Target: UPF0102 protein EV699_11669, from Pseudomonadota

Target sequence: MAARKPPGHNDPGAENLSPAQRRGRVGEDQALHYLEGQGLRLVARNVRYPVGELDIVMLDGDCLVFVEVRRRRDAGFGSPAESVTRSKQQRLIRAAQYYLVQHPHRAGCRFDVIAITPGPCEARLEWIRDAFSA

Starting minibinder sequence: RSLVEEQMEKIKIDDPRKKLILLELVIEQLVDDAKEDIEKAEEAGKEGKARESKEKLAEYEEVLAEIRKELQ

In silico complex, binder last:
Amino acid sequence: MAARKPPGHNDPGAENLSPAQRRGRVGEDQALHYLEGQGLRLVARNVRYPVGELDIVMLDGDCLVFVEVRRRRDAGFGSPAESVTRSKQQRLIRAAQYYLVQHPHRAGCRFDVIAITPGPCEARLEWIRDAFSA
Amino acid sequence: RSLVEEQMEKIKIDDPRKKLILLELVIEQLVDDAKEDIEKAEEAGKEGKARESKEKLAEYEEVLAEIRKELQ
């Protein structure tokens, strides 16, 4: 079976990714593993539509959860959920709507944020459930 | 070719009503993008670009209204 890392698979390796690309991929993997440890089940990831993108889509029981992963450059003011602009929220909402037209889901849906904040020893992960509404 | 025909060709779903719903979402995003373009152009004093974006916005809003009428 061919490798399942399309961007890094077609290169000499993941070492050629930019620092931002590498940090983004690490953050998404970290968020996914954390949420799986909390009992959520992966449905899809890296879903791209003309209207926007969905980082991670999960099931929390019957509830479909659209997860946005955010990384703060430094330990700043306010929560990362407060830094998700209304423009970004609208794109996420439209991407979720696009997804639901193609994959109907009758139980509830919500938007969560995983905030990854760098720290002196290790990055901190914060799970903000129901971070914003449509 | 019209904006509707162009965008409809990009949507690969077979169900005509679902296709129209997806088109509505696409046009809504184009409306938002045009509004942002107008704000940026006016802030930068770029009168020509602002005018072009306002013309696009008017077209998109007209198309959006037609789509919503069809979805009723």

The structures and binding effects here were predicted rather than measured, and experiments might show otherwise.

## Mutant L20→E

The predicted affinity conferred by L20→E exceeded that of the starting design, and this mutant became the current lead. Position 20, in the binder's second helix, had no stable contact with the target as either leucine or glutamate. Elsewhere, binder L25 gained packing against target R94, so the benefit may have come indirectly, through a small shift in how the helix sat.

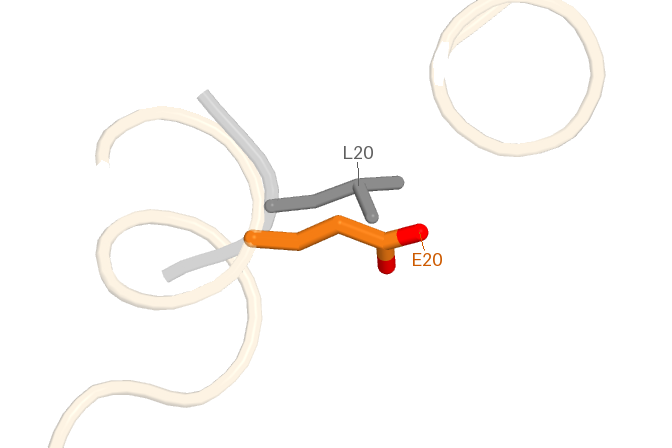
L20→E, with the old side chain in gray and the new in orange; target residues, blue in other close-ups, were too distant to draw. In every panel, a dashed line is a polar contact in that particular model; the text follows the consensus of the predictions, so the two can differ.

## Mutant Q29→M

The Q29→M form of the binder was predicted to grip the target far less tightly than the current lead. In helix 2, Q29 had rested against target V51, R91 and R94 and hydrogen-bonded to R94. With methionine, the binder could not be placed reliably. Methionine offered similar bulk without the amide, which suggested that the polar tip mattered.

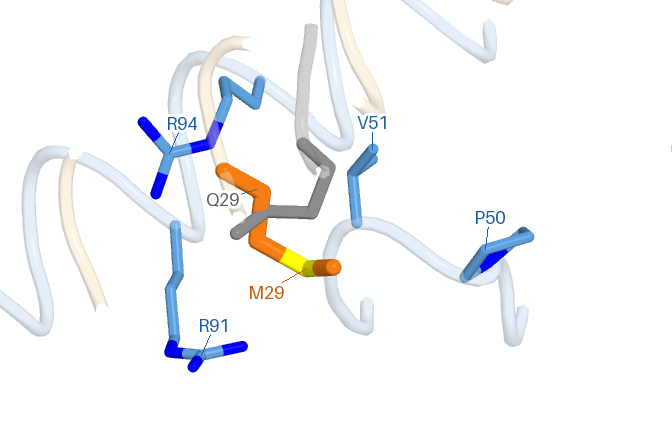
Q29→M beside target P50, V51, R91 and R94.

## Mutant R1→K

With R1→K in place, the current lead was roughly matched in predicted binding, and the replacement was not kept. Neither side chain engaged the target from the loop at the binder's N terminus, so trading one positive residue for another probably disturbed little.

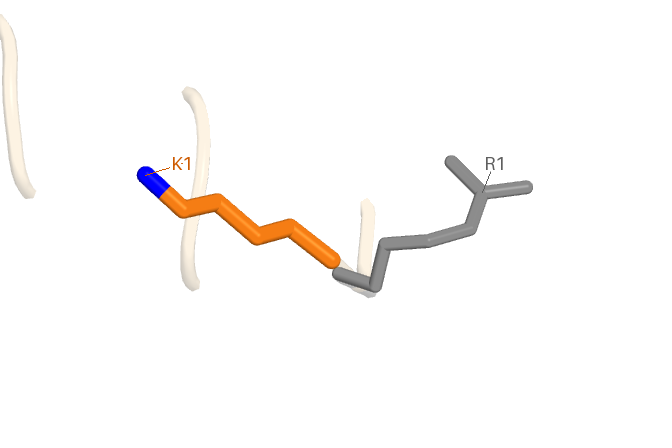
R1→K, with no target residue near enough to draw.

## Mutant D33→E

As for D33→E, the modelled binder held the target much more loosely than the current lead did. D33, in binder helix 2, had formed a salt bridge with target R91, and the mutant gave no trustworthy bound structure. Glutamate kept the charge but added a methylene, so the pairing seemed to depend on exactly where the carboxylate sat.

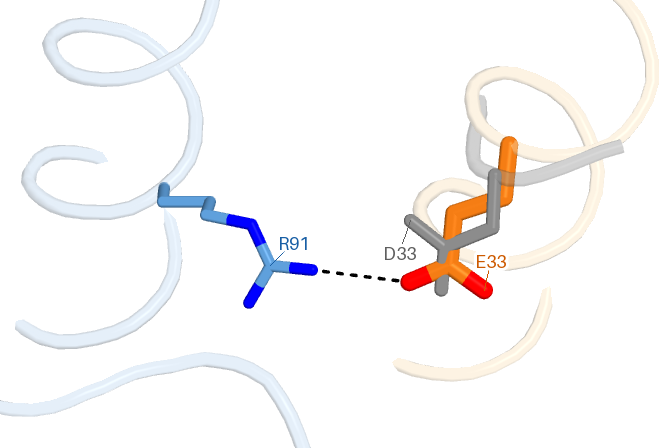
D33→E beside target R91.

## Mutant E28→D

The computed affinity with E28→D trailed that of the current lead by a wide margin. At this helix 2 position, both acids lay against target R94 and formed a salt bridge with it, but binder L25 lost its packing against the same arginine. The shorter acid may have drawn R94 or the helix out of position. Preserving a salt bridge did not guarantee preserving the fit around it.

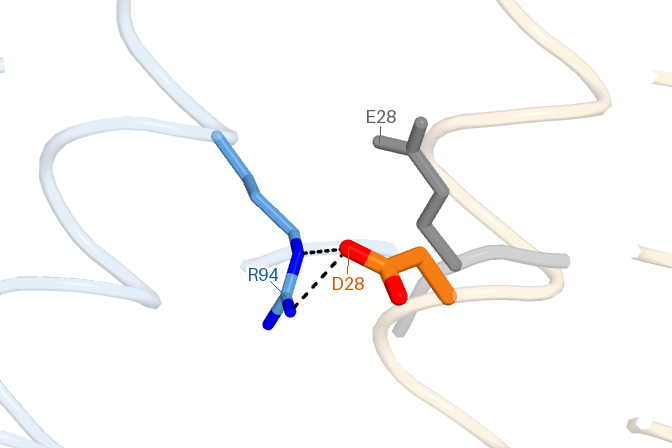
E28→D beside target R94.

## Mutant L25→W

The L25→W form was expected to hold the target far less tightly than the current lead. L25, in binder helix 2, had nestled against R94, Q97 and Y98 on a target helix. No dependable binding arrangement emerged with tryptophan, whose large, rigid ring was probably too much for a space that suited leucine.

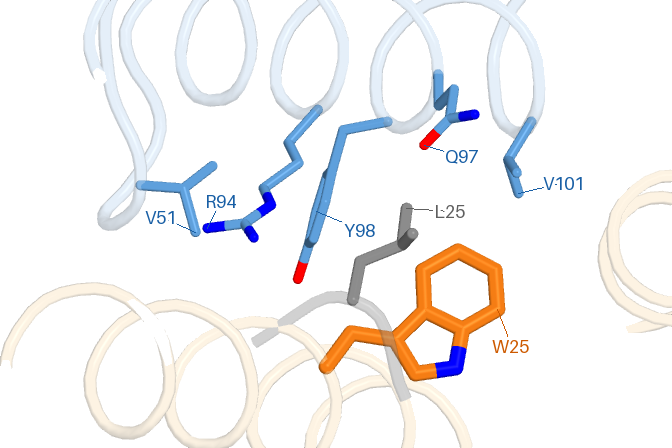
L25→W among target V51, R94, Q97, Y98 and V101.

## Mutant L22→I

When L22→I was made, the current lead remained the better predicted binder. Isoleucine touched target Y98 and V101 from helix 2, as leucine had, but binder L25 no longer lay against target R94. Isoleucine's branch next to the backbone may have altered the local fit enough to affect the next turn of the helix.

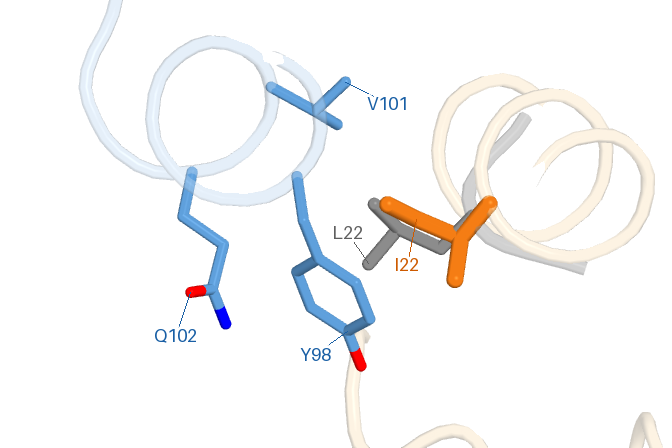
L22→I beside target Y98, V101 and Q102.

## Mutant D32→E

In the case of D32→E, predicted binding was looser than for the current lead. The aspartate in binder helix 2 had made a salt bridge with target R94, whereas glutamate only grazed target Q90 and R94. As at binder position 33, the extra length apparently carried the charge away from its best position.

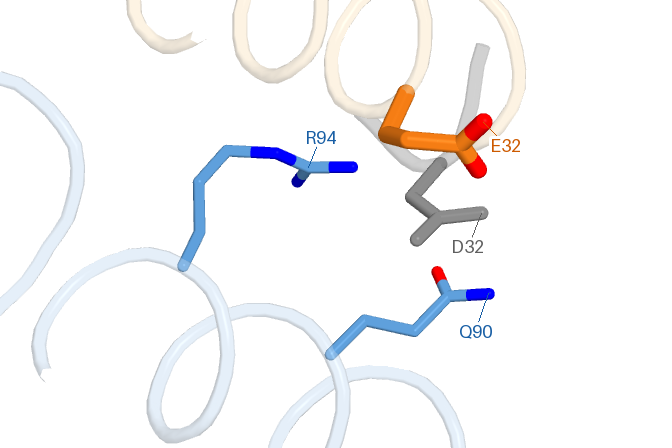
D32→E beside target Q90 and R94.

## Mutant I13→H

The affinity predicted for I13→H fell far short of the current lead's. I13, in a binder loop, had leaned on target Q102, and with histidine the binder's placement became uncertain. A flat, more polar ring may have been a poor substitute for a branched hydrocarbon, either against the target or in shaping the loop.

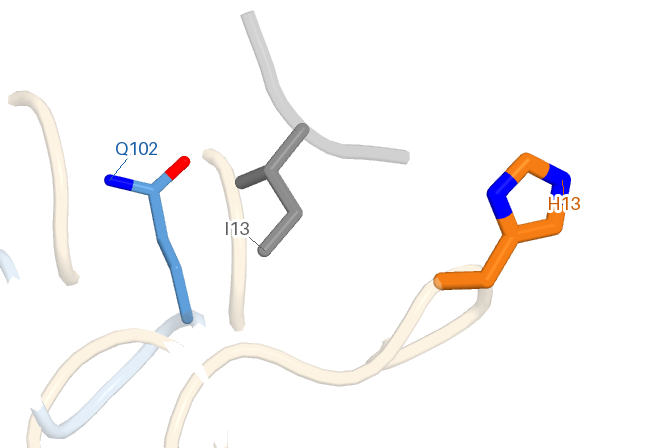
I13→H near target Q102, with the mutant laid onto the earlier design's pose.

## Mutant I13→L

The I13→L form gripped the target much less tightly than the current lead in the prediction. Leucine only brushed target Q102, where isoleucine had packed, and binder V26 lost its contact with target V51. Since size and hydrophobicity were preserved, this result and the histidine one together pointed to a need for isoleucine's particular shape in the loop.

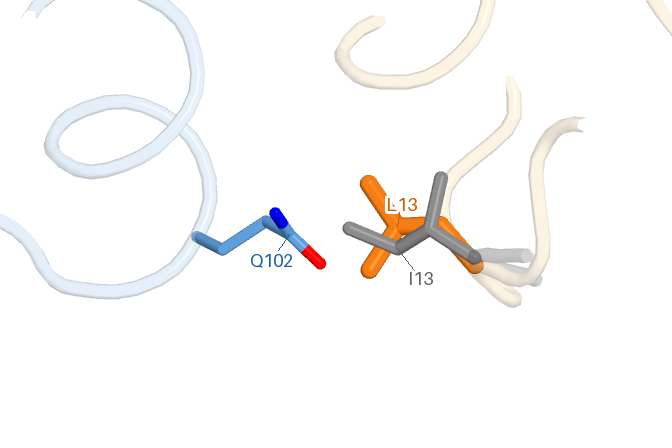
I13→L near target Q102, with the old binder laid onto the new pose.

## Mutant Q29→F

Once Q29→F was introduced, the current lead stood as by far the better predicted binder. The mutant had no reliable position on the target. Phenylalanine could not reproduce glutamine's hydrogen bond to target R94 and may also have crowded target V51 and R91. Like methionine, it suggested that hydrophobic bulk was not enough at this helix 2 site.

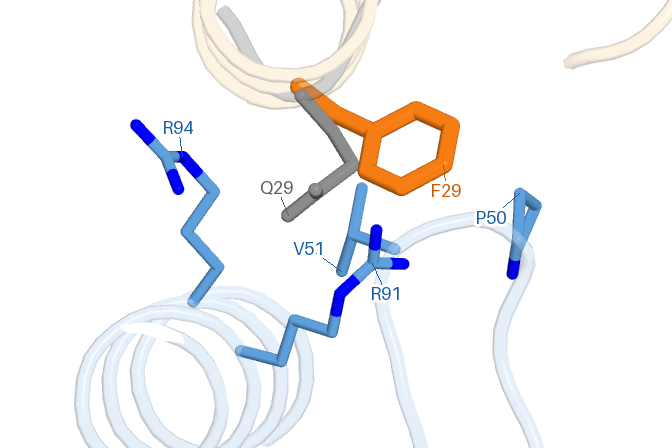
Q29→F beside target P50, V51, R91 and R94.

## Mutant V26→I

For V26→I, the computed hold on the target was looser than the current lead's. V26, in binder helix 2, had sat against P50 and V51 in a target loop. Isoleucine kept those contacts and also reached target Y98, so the contacts alone did not explain the decline. The added methyl group may have crowded an already snug site.

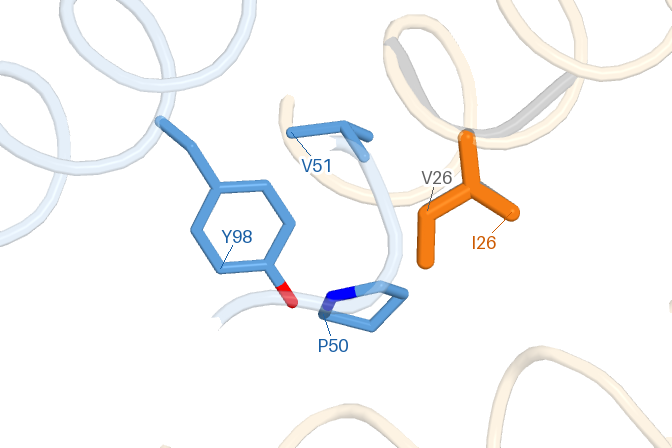
V26→I beside target P50, V51 and Y98.

## Mutant E36→L

The modelled affinity with E36→L lagged far behind that of the current lead. Both side chains made only glancing contact with target S87 from helix 2, which did not account for so large a drop. Possibly the negative charge complemented this arginine-rich face of the target from a distance, or leucine was ill suited to a polar setting.

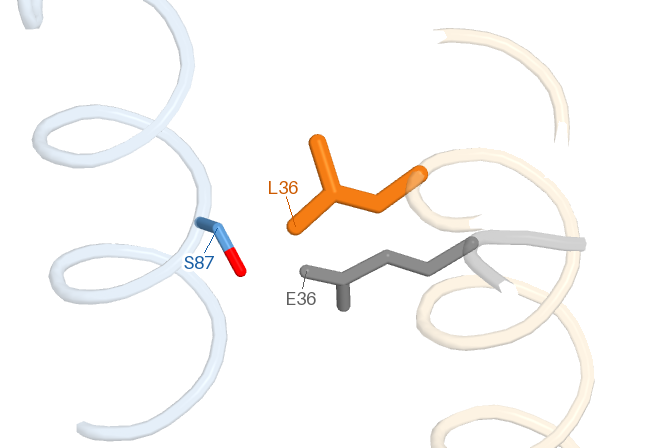
E36→L beside target S87.

## Mutant A41→G

The A41→G form was predicted to grip the target more tightly than the current lead and took its place, with L20→E retained. Neither alanine nor glycine made lasting contact with the target from this part of helix 2. Far along the helix, binder K18 gained a hydrogen bond to the backbone of target V101. Glycine, usually a helix destabilizer, may have let the helix settle differently, though the link was unclear.

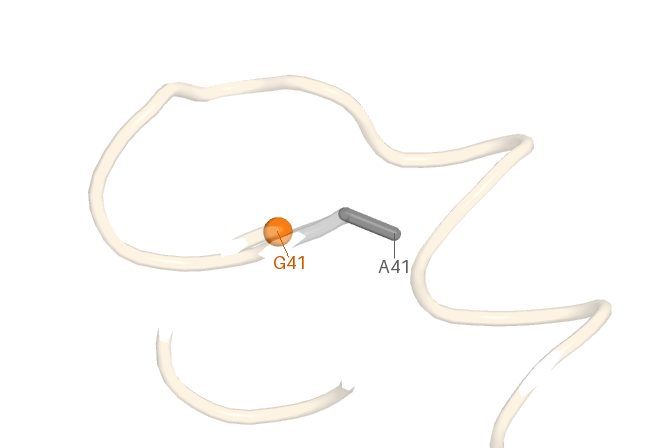
A41→G, with no target residue near enough to draw.

## Mutant D33→S

With D33→S made, the current lead was still much the stronger binder by prediction. Serine removed the charge that had paired helix 2 with target R91, and no convincing complex was obtained. Taken with the glutamate mutant, this suggested that binder position 33 needed both a negative charge and aspartate's reach.

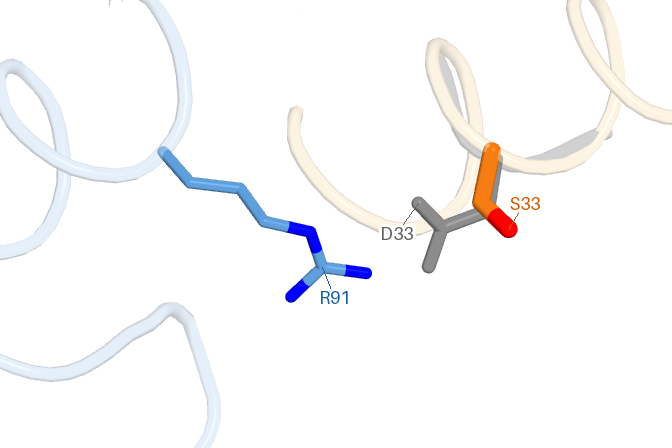
D33→S near target R91, with the mutant laid onto the earlier design's pose.

## Mutant Q29→D

As for Q29→D, the binder was expected to bind far more loosely than the current lead, and where it sat could not be settled. An acid might have seemed a natural partner for target R91 and R94, but aspartate was shorter than glutamine and added charge close to binder E28, D32 and D33. All the replacements tried here were consistent with a need for a neutral, hydrogen-bonding side chain long enough to reach target V51.

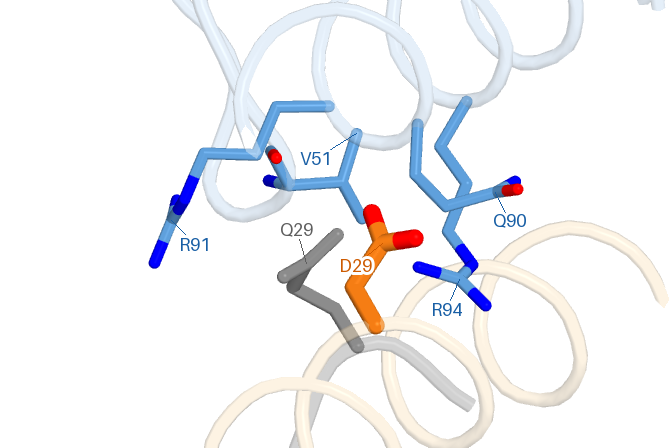
Q29→D near target V51, Q90, R91 and R94, with the mutant laid onto the earlier design's pose.

## Mutant L22→A

The predicted affinity conferred by L22→A surpassed that of the current lead, and the replacement was kept. In helix 2, alanine stayed against target Y98 but gave up leucine's contact with target V101, and binder K18 lost its hydrogen bond to that residue's backbone. In exchange, binder I21 met target V101, and binder I13 gained packing against target Y98 and Q102. The smaller side chain probably let its neighbours close in, which the bulkier isoleucine tried earlier would not have allowed.

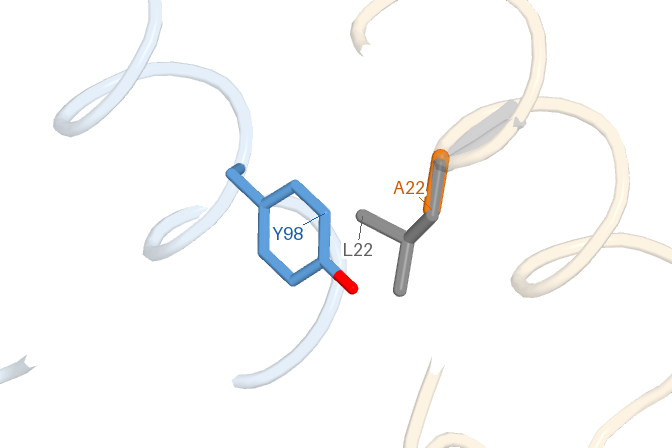
L22→A near target Y98, with the old binder laid onto the new pose.

## The resulting design

The best design overall carried L20→E, L22→A and A41→G, and was predicted to bind far better than the starting design, with a confidently modelled interface.

Final sequence: RSLVEEQMEKIKIDDPRKKEIALELVIEQLVDDAKEDIEKGEEAGKEGKARESKEKLAEYEEVLAEIRKELQ

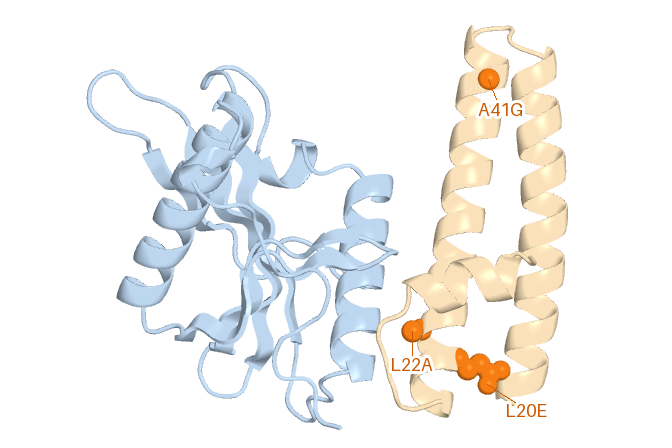
The whole final complex, with the target in pale blue, the binder in pale orange and the side chains that differed from the start as orange spheres.

## What the target wanted from a binder

The predictions favored a binder helix with a polar patch facing the target's arginines. Binder E28 and D32 paired with target R94, binder D33 paired with target R91, and the neutral amide of binder Q29 hydrogen-bonded to target R94. Length appeared to matter along with charge, since every exchange between aspartate and glutamate weakened predicted binding. Serine at binder position 33, leucine at 36, and methionine, phenylalanine or aspartate at 29 were all strongly disfavored.

Beside that patch, the predictions favored closely fitted aliphatic side chains on the binder: L25 against target R94, Q97 and Y98; V26 against target P50 and V51; a small A22 against target Y98; and I13 against target Y98 and Q102. Binder I21 and K18 covered target V101. The changes to avoid were added bulk at binder positions 25 and 26, isoleucine at 22, and histidine or leucine at 13. Away from the interface, the predictions also favored binder E20 and G41, apparently for their influence on contacts made by other residues.